# Side-chain swaps in a minibinder against a staphylococcal DUF2922 protein

The target was a DUF2922 domain-containing protein from Staphylococcus, possibly a single domain of it. Its binding site combined one face of a helix, several largely hydrophobic strand residues and the loops at either end of that helix.

Target sequence: MSQTLELIFNDAVNKAIKLPLPKIEHFVNESAVKEGMTKIIDLDILRPKSGIPTSIHSAQIIDKSTKLIFEN

Starting sequence of the 80-residue helical minibinder: MSEESKKKIKKLEKILSVAVSIAKEALEKVLKKYEEIGEDDEDAKELYFNEDYPDAGILLGAIKAMIITLNKIYRIKENN

Computed backbone of the complex, before any changes:
Amino acid sequence: MSQTLELIFNDAVNKAIKLPLPKIEHFVNESAVKEGMTKIIDLDILRPKSGIPTSIHSAQIIDKSTKLIFEN
Amino acid sequence: MSEESKKKIKKLEKILSVAVSIAKEALEKVLKKYEEIGEDDEDAKELYFNEDYPDAGILLGAIKAMIITLNKIYRIKENN
């Protein structure tokens, strides 16, 4: 079962910017995630100015499961 | 902190530095692509999250490696 780590940033107008990191199998440490999100901001890898993350907001693990009911 | 733990952290810090360098290089290629097609903010965002675009897939993978490597470093520090 795979998990997605979703990183949530705020831009300059408090609009949420979501960066999903699928297929995360590891336990994630809060400090590691915060430092990683800060590095992502510092690298300016989510350009351009409108929608550029300026601060970290939250991070969450999304654990989805699917039950196939039918398939042709 | 034990000598073994310090060695592990030093190796992980090198891996982290490589992941950061890969992320920067991939980002530069993605930005060049946007300049060629005439930009805009929403297209850049979609490329970063679209694994079907080769340089965006590399960027996403490098970001994941950064987070995973940092997690390993903090796990070692917590155990000491």

All structures and binding effects were computed rather than measured, and they may be mistaken. Each step applied a pair of swaps to the parent, meaning the best design up to that point, and was judged against it.

## The target helix and its flanks

What V20W and Y74T did in step 1, essentially, was reduce predicted binding. In the parent, Val20 on binder helix 1 rested against target Leu43. Tyr74 on binder helix 3 lay over target Asn29, Ser31 and Ala32 and hydrogen-bonded to Glu35. The variant could not be placed reliably on the target, so crowding by tryptophan and the short reach of threonine were only possible explanations. Neither swap was kept.

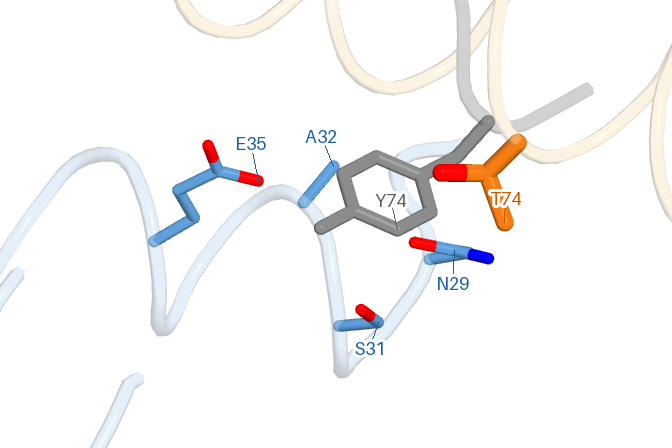
Y74T beside target Asn29, Ser31, Ala32 and Glu35, with the old side chain in gray, the new one in orange and target residues in blue. Each close-up shows one of several predicted models, with close polar atoms joined by dashes; the discussion ignores those that don't recur across predictions.

Step 2, K24A with L70Y, merited a look because it impaired modelled binding. On binder helix 1, Lys24 had leaned on target Leu43, whereas alanine only grazed Ile45. On helix 3, Tyr70 kept the leucine's contacts with target Ala32 and Glu35 and added Gly36 and Lys39. The loss may have reflected the missing lysine chain or a ring too bulky for this helix face. The parent was retained.

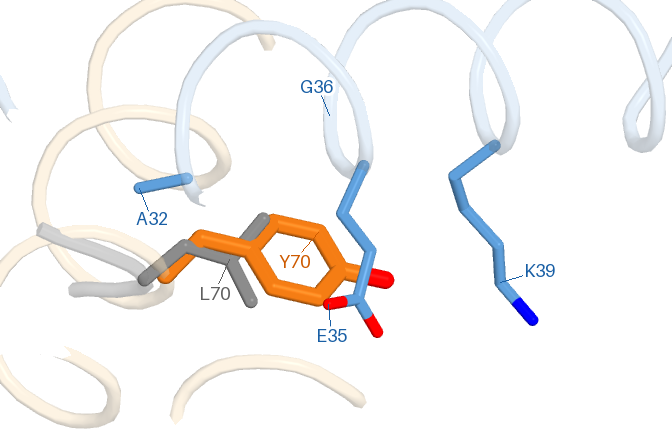
L70Y against target Ala32, Glu35, Gly36 and Lys39.

Introducing Y48K and L70R in step 3 sharply lowered predicted affinity, and both were discarded. Tyr48 on binder helix 2 had contacted target Ile45 and Leu46 and hydrogen-bonded to the Ile45 backbone, while binder Leu70 had sat on the target helix. No dependable model of the new complex emerged. Added positive charge plausibly suited neither spot, with target Lys39, Arg47 and Lys49 lining the site.

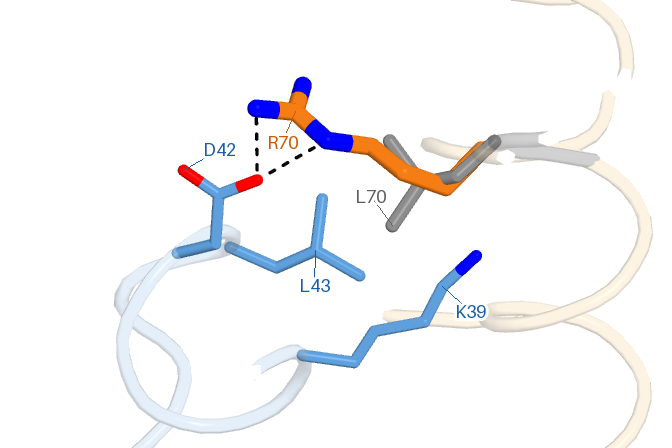
L70R near target Lys39, Asp42 and Leu43, with the old binder superimposed on the new pose.

## The basic loop

The short version for step 4, K45D with R75N: likely better binding. Lys45 on binder helix 2 had stood close to the like-charged target Lys15. Aspartate instead nestled against target Pro48 and Lys49, hydrogen-bonding to the backbone of Lys49 and Ser50 and to the Ser50 side chain. Binder position 75, on helix 3, merely traded a faint contact with target Phe27 for one with Asn29. Relief of charge repulsion was a reasonable explanation, although the swaps were not tested separately. This variant became the parent.

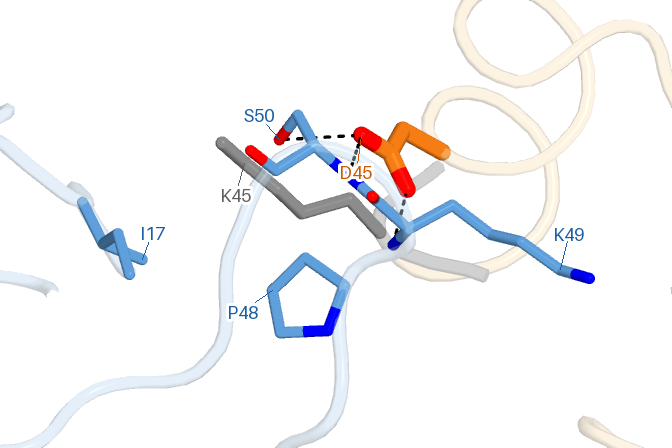
K45D among target Ile17, Pro48, Lys49 and Ser50.

## The surface beneath binder helix 3

With L60E and I67E swapped in at step 5, the design ended up a much weaker binder in the prediction. Both positions lay on binder helix 3, where Leu60 had brushed target Leu19 and Leu21 and Ile67 had covered Gly36. The variant's placement was too uncertain to assign contacts. Burying carboxylates against such nonpolar surface would probably cost them their hydration without supplying partners. The pair was dropped.

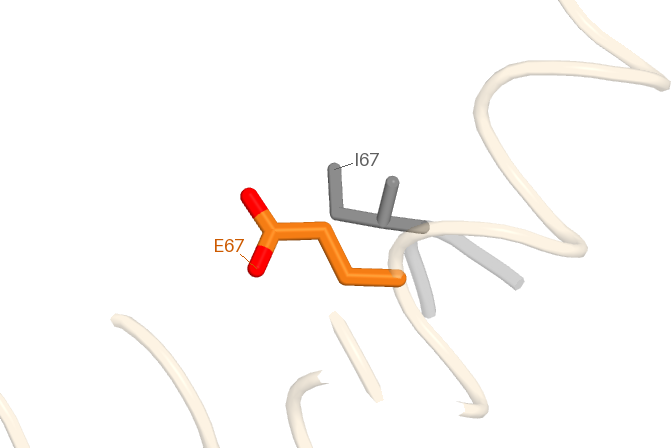
I67E with the old binder superimposed on the new pose and no target residue near enough to draw.

The basic effect of M66V and Y74W in step 6 was to reduce expected binding, so the parent stood. Binder Met66 had reached target Ile45, but the shorter valine made no lasting contact. Binder Trp74 covered target Asn29, Ser31 and Ala32, yet lacked the tyrosine's hydrogen bond to Glu35. Binder Ile63 and Lys64 also drew away from target Leu21, and any of these losses could have contributed.

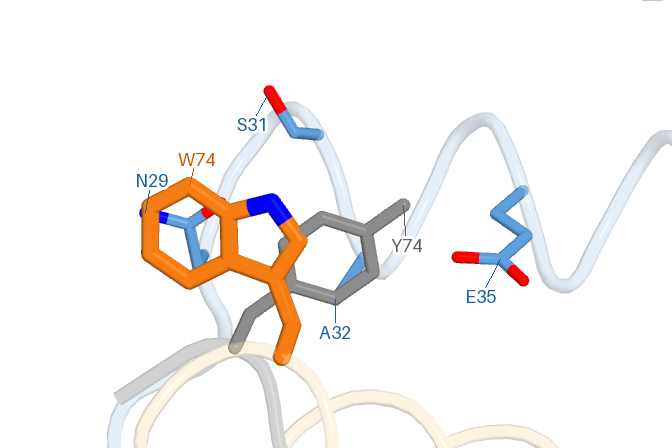
Y74W over target Asn29, Ser31, Ala32 and Glu35.

Step 7, K64Y with Y74M, was notable because it severely impaired predicted binding. Binder Lys64 had lain along target Leu21 and Ile24 and hydrogen-bonded to the Pro22 backbone. Tyrosine kept the Ile24 contact but bonded to the backbone of target Glu25 and His26 instead. Binder Met74 retained target Ser31 and Ala32 but had no hydroxyl to offer Glu35. The new backbone bonds apparently failed to compensate, and the variant was set aside.

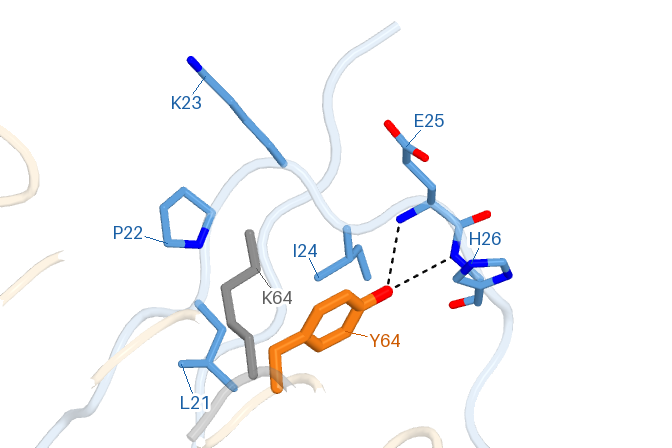
K64Y along the target segment from Leu21 to His26.

Introducing K24W and Y74N in step 8 greatly lowered computed affinity. Binder Trp24 pressed on target Leu43 and Ile45, which the parent's lysine had only skimmed. Binder Asn74 hydrogen-bonded to target Ser31 but gave up the ring's packing and the bond to Glu35, and binder Glu78 lost its bond to target Asn29. Repeated setbacks suggested that position 74 needed both ring and hydroxyl, though a second swap was always present. The parent was unchanged.

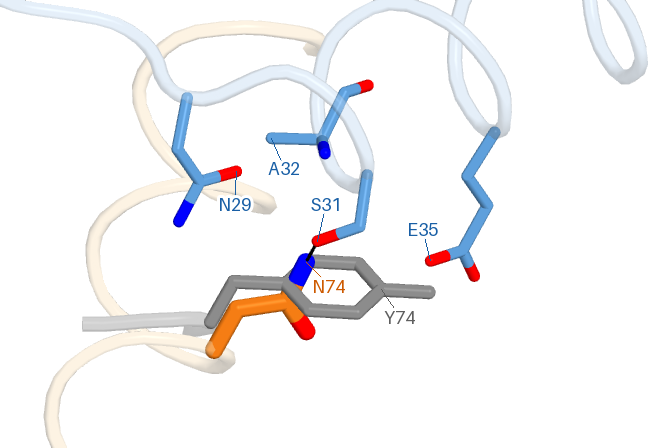
Y74N beside target Asn29, Ser31, Ala32 and Glu35.

## The end of the target helix and the adjoining loop

In short, V20E with L27A in step 9 likely gave better binding. On binder helix 1, Glu20 preserved the valine's contact with target Leu43 while also lying against Lys39 and forming a salt bridge with it. Binder Ala27 still met target Ile45, as leucine had. Elsewhere, binder Leu59 gained contact with that isoleucine, and binder Tyr34 engaged target Pro48 and the Lys49 backbone. Charge pairing, a closer fit around the small alanine, or both may have helped. Both swaps were carried into the new parent.

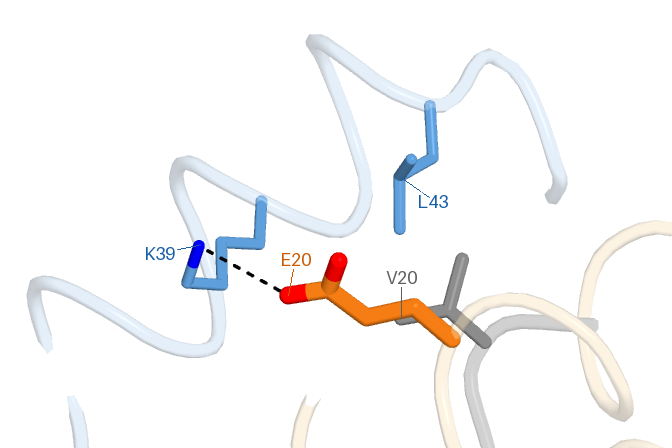
V20E next to target Lys39 and Leu43.

With Y34R and Y48L swapped in at step 10, the design was predicted to bind much like the parent, which was kept. On binder helix 1, Arg34 exchanged the tyrosine's hold on target Pro48 and Lys49 for a hydrogen bond to the Arg47 backbone. Binder Leu48 made no persistent contact, whereas Tyr48 had spanned target Leu46, Arg47 and Pro48. The contacts did not explain why these losses cost so little.

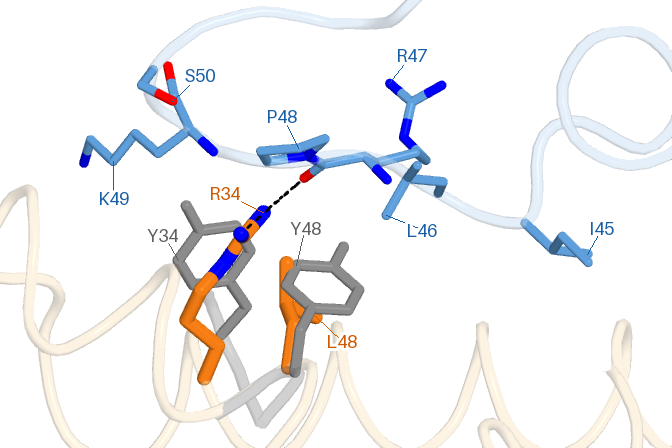
Y34R and Y48L along the target loop from Ile45 to Ser50.

What Y34R and F49K did in step 11, in essence, was leave modelled binding as it was. Binder Arg34 again bonded to the backbone of target Arg47. On helix 2, Phe49 had covered target Leu19 and Pro20, and lysine kept only the proline contact. Its aliphatic stem may have stood in for part of the ring. Neither swap was adopted.

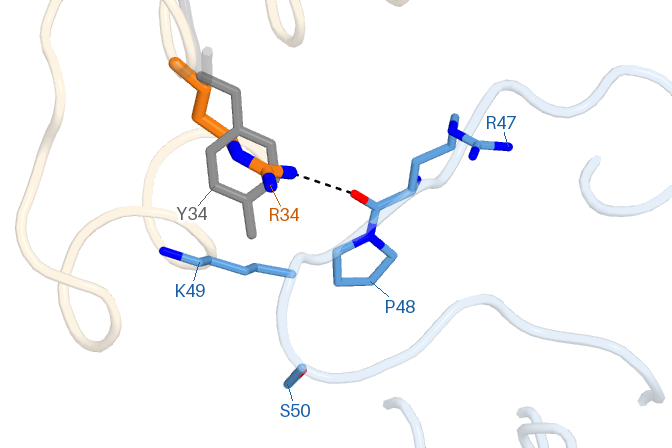
Y34R near target Arg47, Pro48, Lys49 and Ser50.

Step 12, G38D with D41Q, was informative because it did not appreciably move predicted binding. Both positions lay in the loop between binder helices 1 and 2 and had made only glancing contact with target Lys49. Neither replacement engaged the target consistently. Moving a negative charge within this peripheral loop seemed to matter little, and the parent remained.

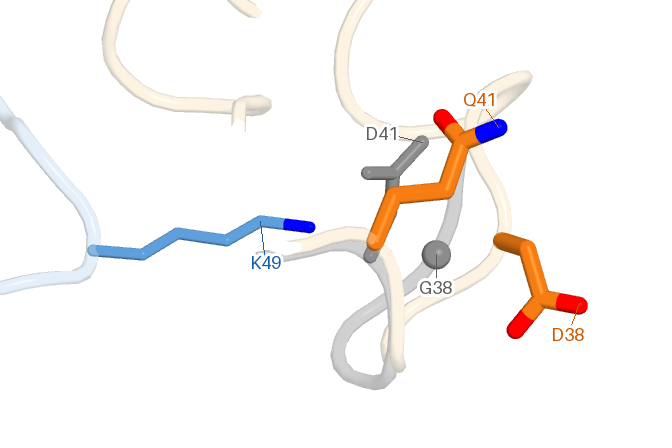
D41Q and G38D with target Lys49.

## The hydrophobic patch between strand and loop

Introducing G38S and I63R in step 13 lowered expected affinity. Ser38 in the binder loop found no stable partner. On helix 3, Ile63 had fitted among target Leu21, Ile40 and Ile45, whereas arginine touched Leu19 and Ile40 and formed a salt bridge with Asp44. Binder Lys24 and Leu59 also lost their respective contacts with target Leu43 and Ile45. The salt bridge probably could not repay the disturbed hydrophobic packing, and the pair was rejected.

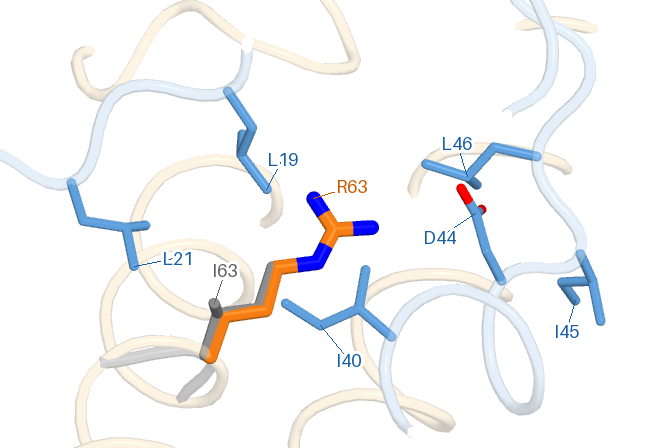
I63R among target Leu19, Leu21, Ile40, Asp44 and Ile45.

The short version for step 14, Y48W with F49Y: likely no change in binding. Binder Trp48 reproduced the tyrosine's contacts with target Leu46, Arg47 and Pro48, including the hydrogen bond to the Arg47 backbone. Binder Tyr49 stayed on target Leu19 and traded Pro20 for Leu46 and Pro48. These aromatic exchanges appeared to preserve a similar surface, and the parent was retained.

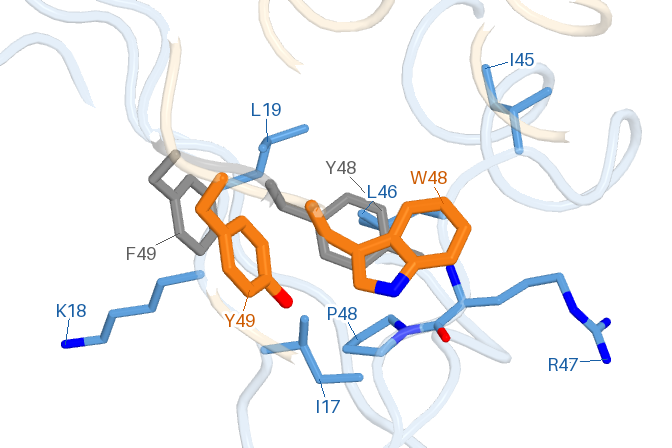
Y48W and F49Y beside target Leu19, Leu46, Arg47 and Pro48.

## The rim of the interface

With D41R and E78D swapped in at step 15, the design ended up about level with the parent in computed binding and did not replace it. Arg41 in the binder loop only skirted target Lys49 and Ser50, much as aspartate had skirted Lys49, which may explain why charge reversal was tolerated. On helix 3, the shorter Asp78 preserved the glutamate's hydrogen bond to target Asn29.

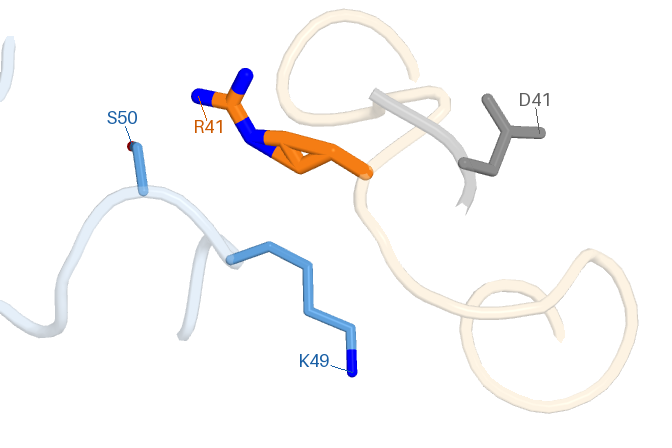
D41R near target Lys49 and Ser50.

The net effect of L31P and D45V in step 16 was to leave predicted binding roughly as it was. On binder helix 1, proline lost the leucine's marginal contact with target Arg47. The binder shifted, and its Val45 met target Pro20 and Pro22 in place of the aspartate's bonds to Lys49 and Ser50. This hinted that avoiding lysine at position 45 mattered more than those bonds, though the altered pose clouded the comparison. The swaps were not kept.

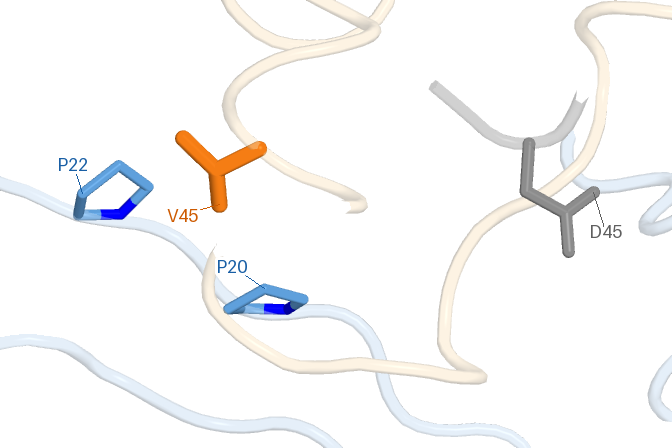
D45V near target Pro20 and Pro22, with the old binder superimposed on the new pose.

Step 17, A23T with E39Q, deserved attention because it impaired modelled binding. On binder helix 1, Ala23 had lightly touched target Ile45, and threonine added only a faint contact with Leu43. In the binder loop, Gln39 lost the backbone hydrogen bond that Glu39 had made to target Lys49. Binder Glu20 and Lys24 left target Leu43, and binder Leu59 left Ile45, perhaps because the branched threonine disturbed a close fit. The parent was kept.

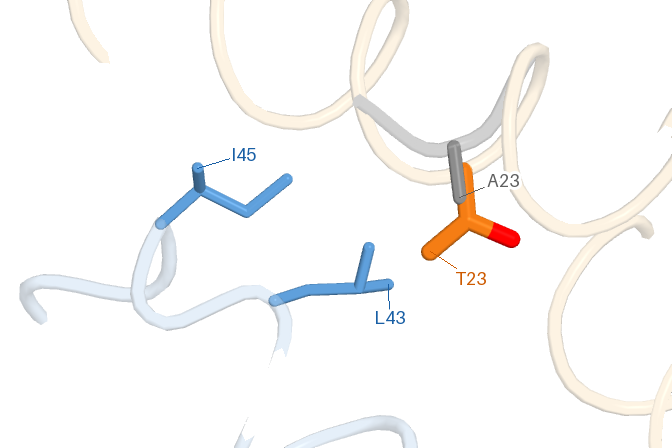
A23T beside target Leu43 and Ile45.

## The interface as a whole

The best design came from step 9 and carried V20E, L27A, K45D and R75N. It was predicted to bind far better than the start, and its interface was modelled with confidence.

Final sequence: MSEESKKKIKKLEKILSVAESIAKEAAEKVLKKYEEIGEDDEDADELYFNEDYPDAGILLGAIKAMIITLNKIYNIKENN

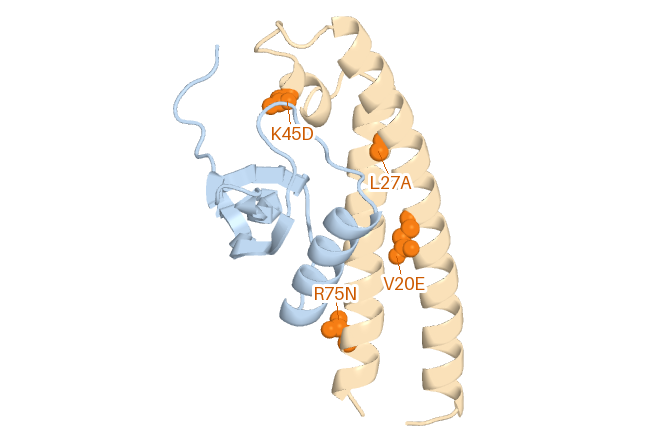
The whole final complex, with the target in pale blue, the binder in pale orange and side chains that differ from the start as orange spheres.

The predictions favored a nonpolar face on binder helix 3, made of Leu59, Ile63, Met66, Ile67 and Leu70, against the target's helix and neighboring hydrophobic residues. Hydrogen bonds bordered it, running from binder Lys64 and Asn71 to the target backbone, from Tyr74 to target Glu35, and from an acidic residue at 78 to target Asn29. Near target Lys39 and Lys49, the favored design placed acidic side chains at binder positions 20 and 45, with alanines at 23 and 27 facing target Ile45. Aromatic residues at binder positions 34, 48 and 49 covered the basic loop and adjacent strand but tolerated some replacement, as did loop positions 38 and 41.

The predictions disfavored variants that put charge at binder positions 60, 63, 67 or 70, replaced Tyr74 or Lys24, or enlarged Ala23. Because every swap came with a partner, these position-by-position preferences remained inferences.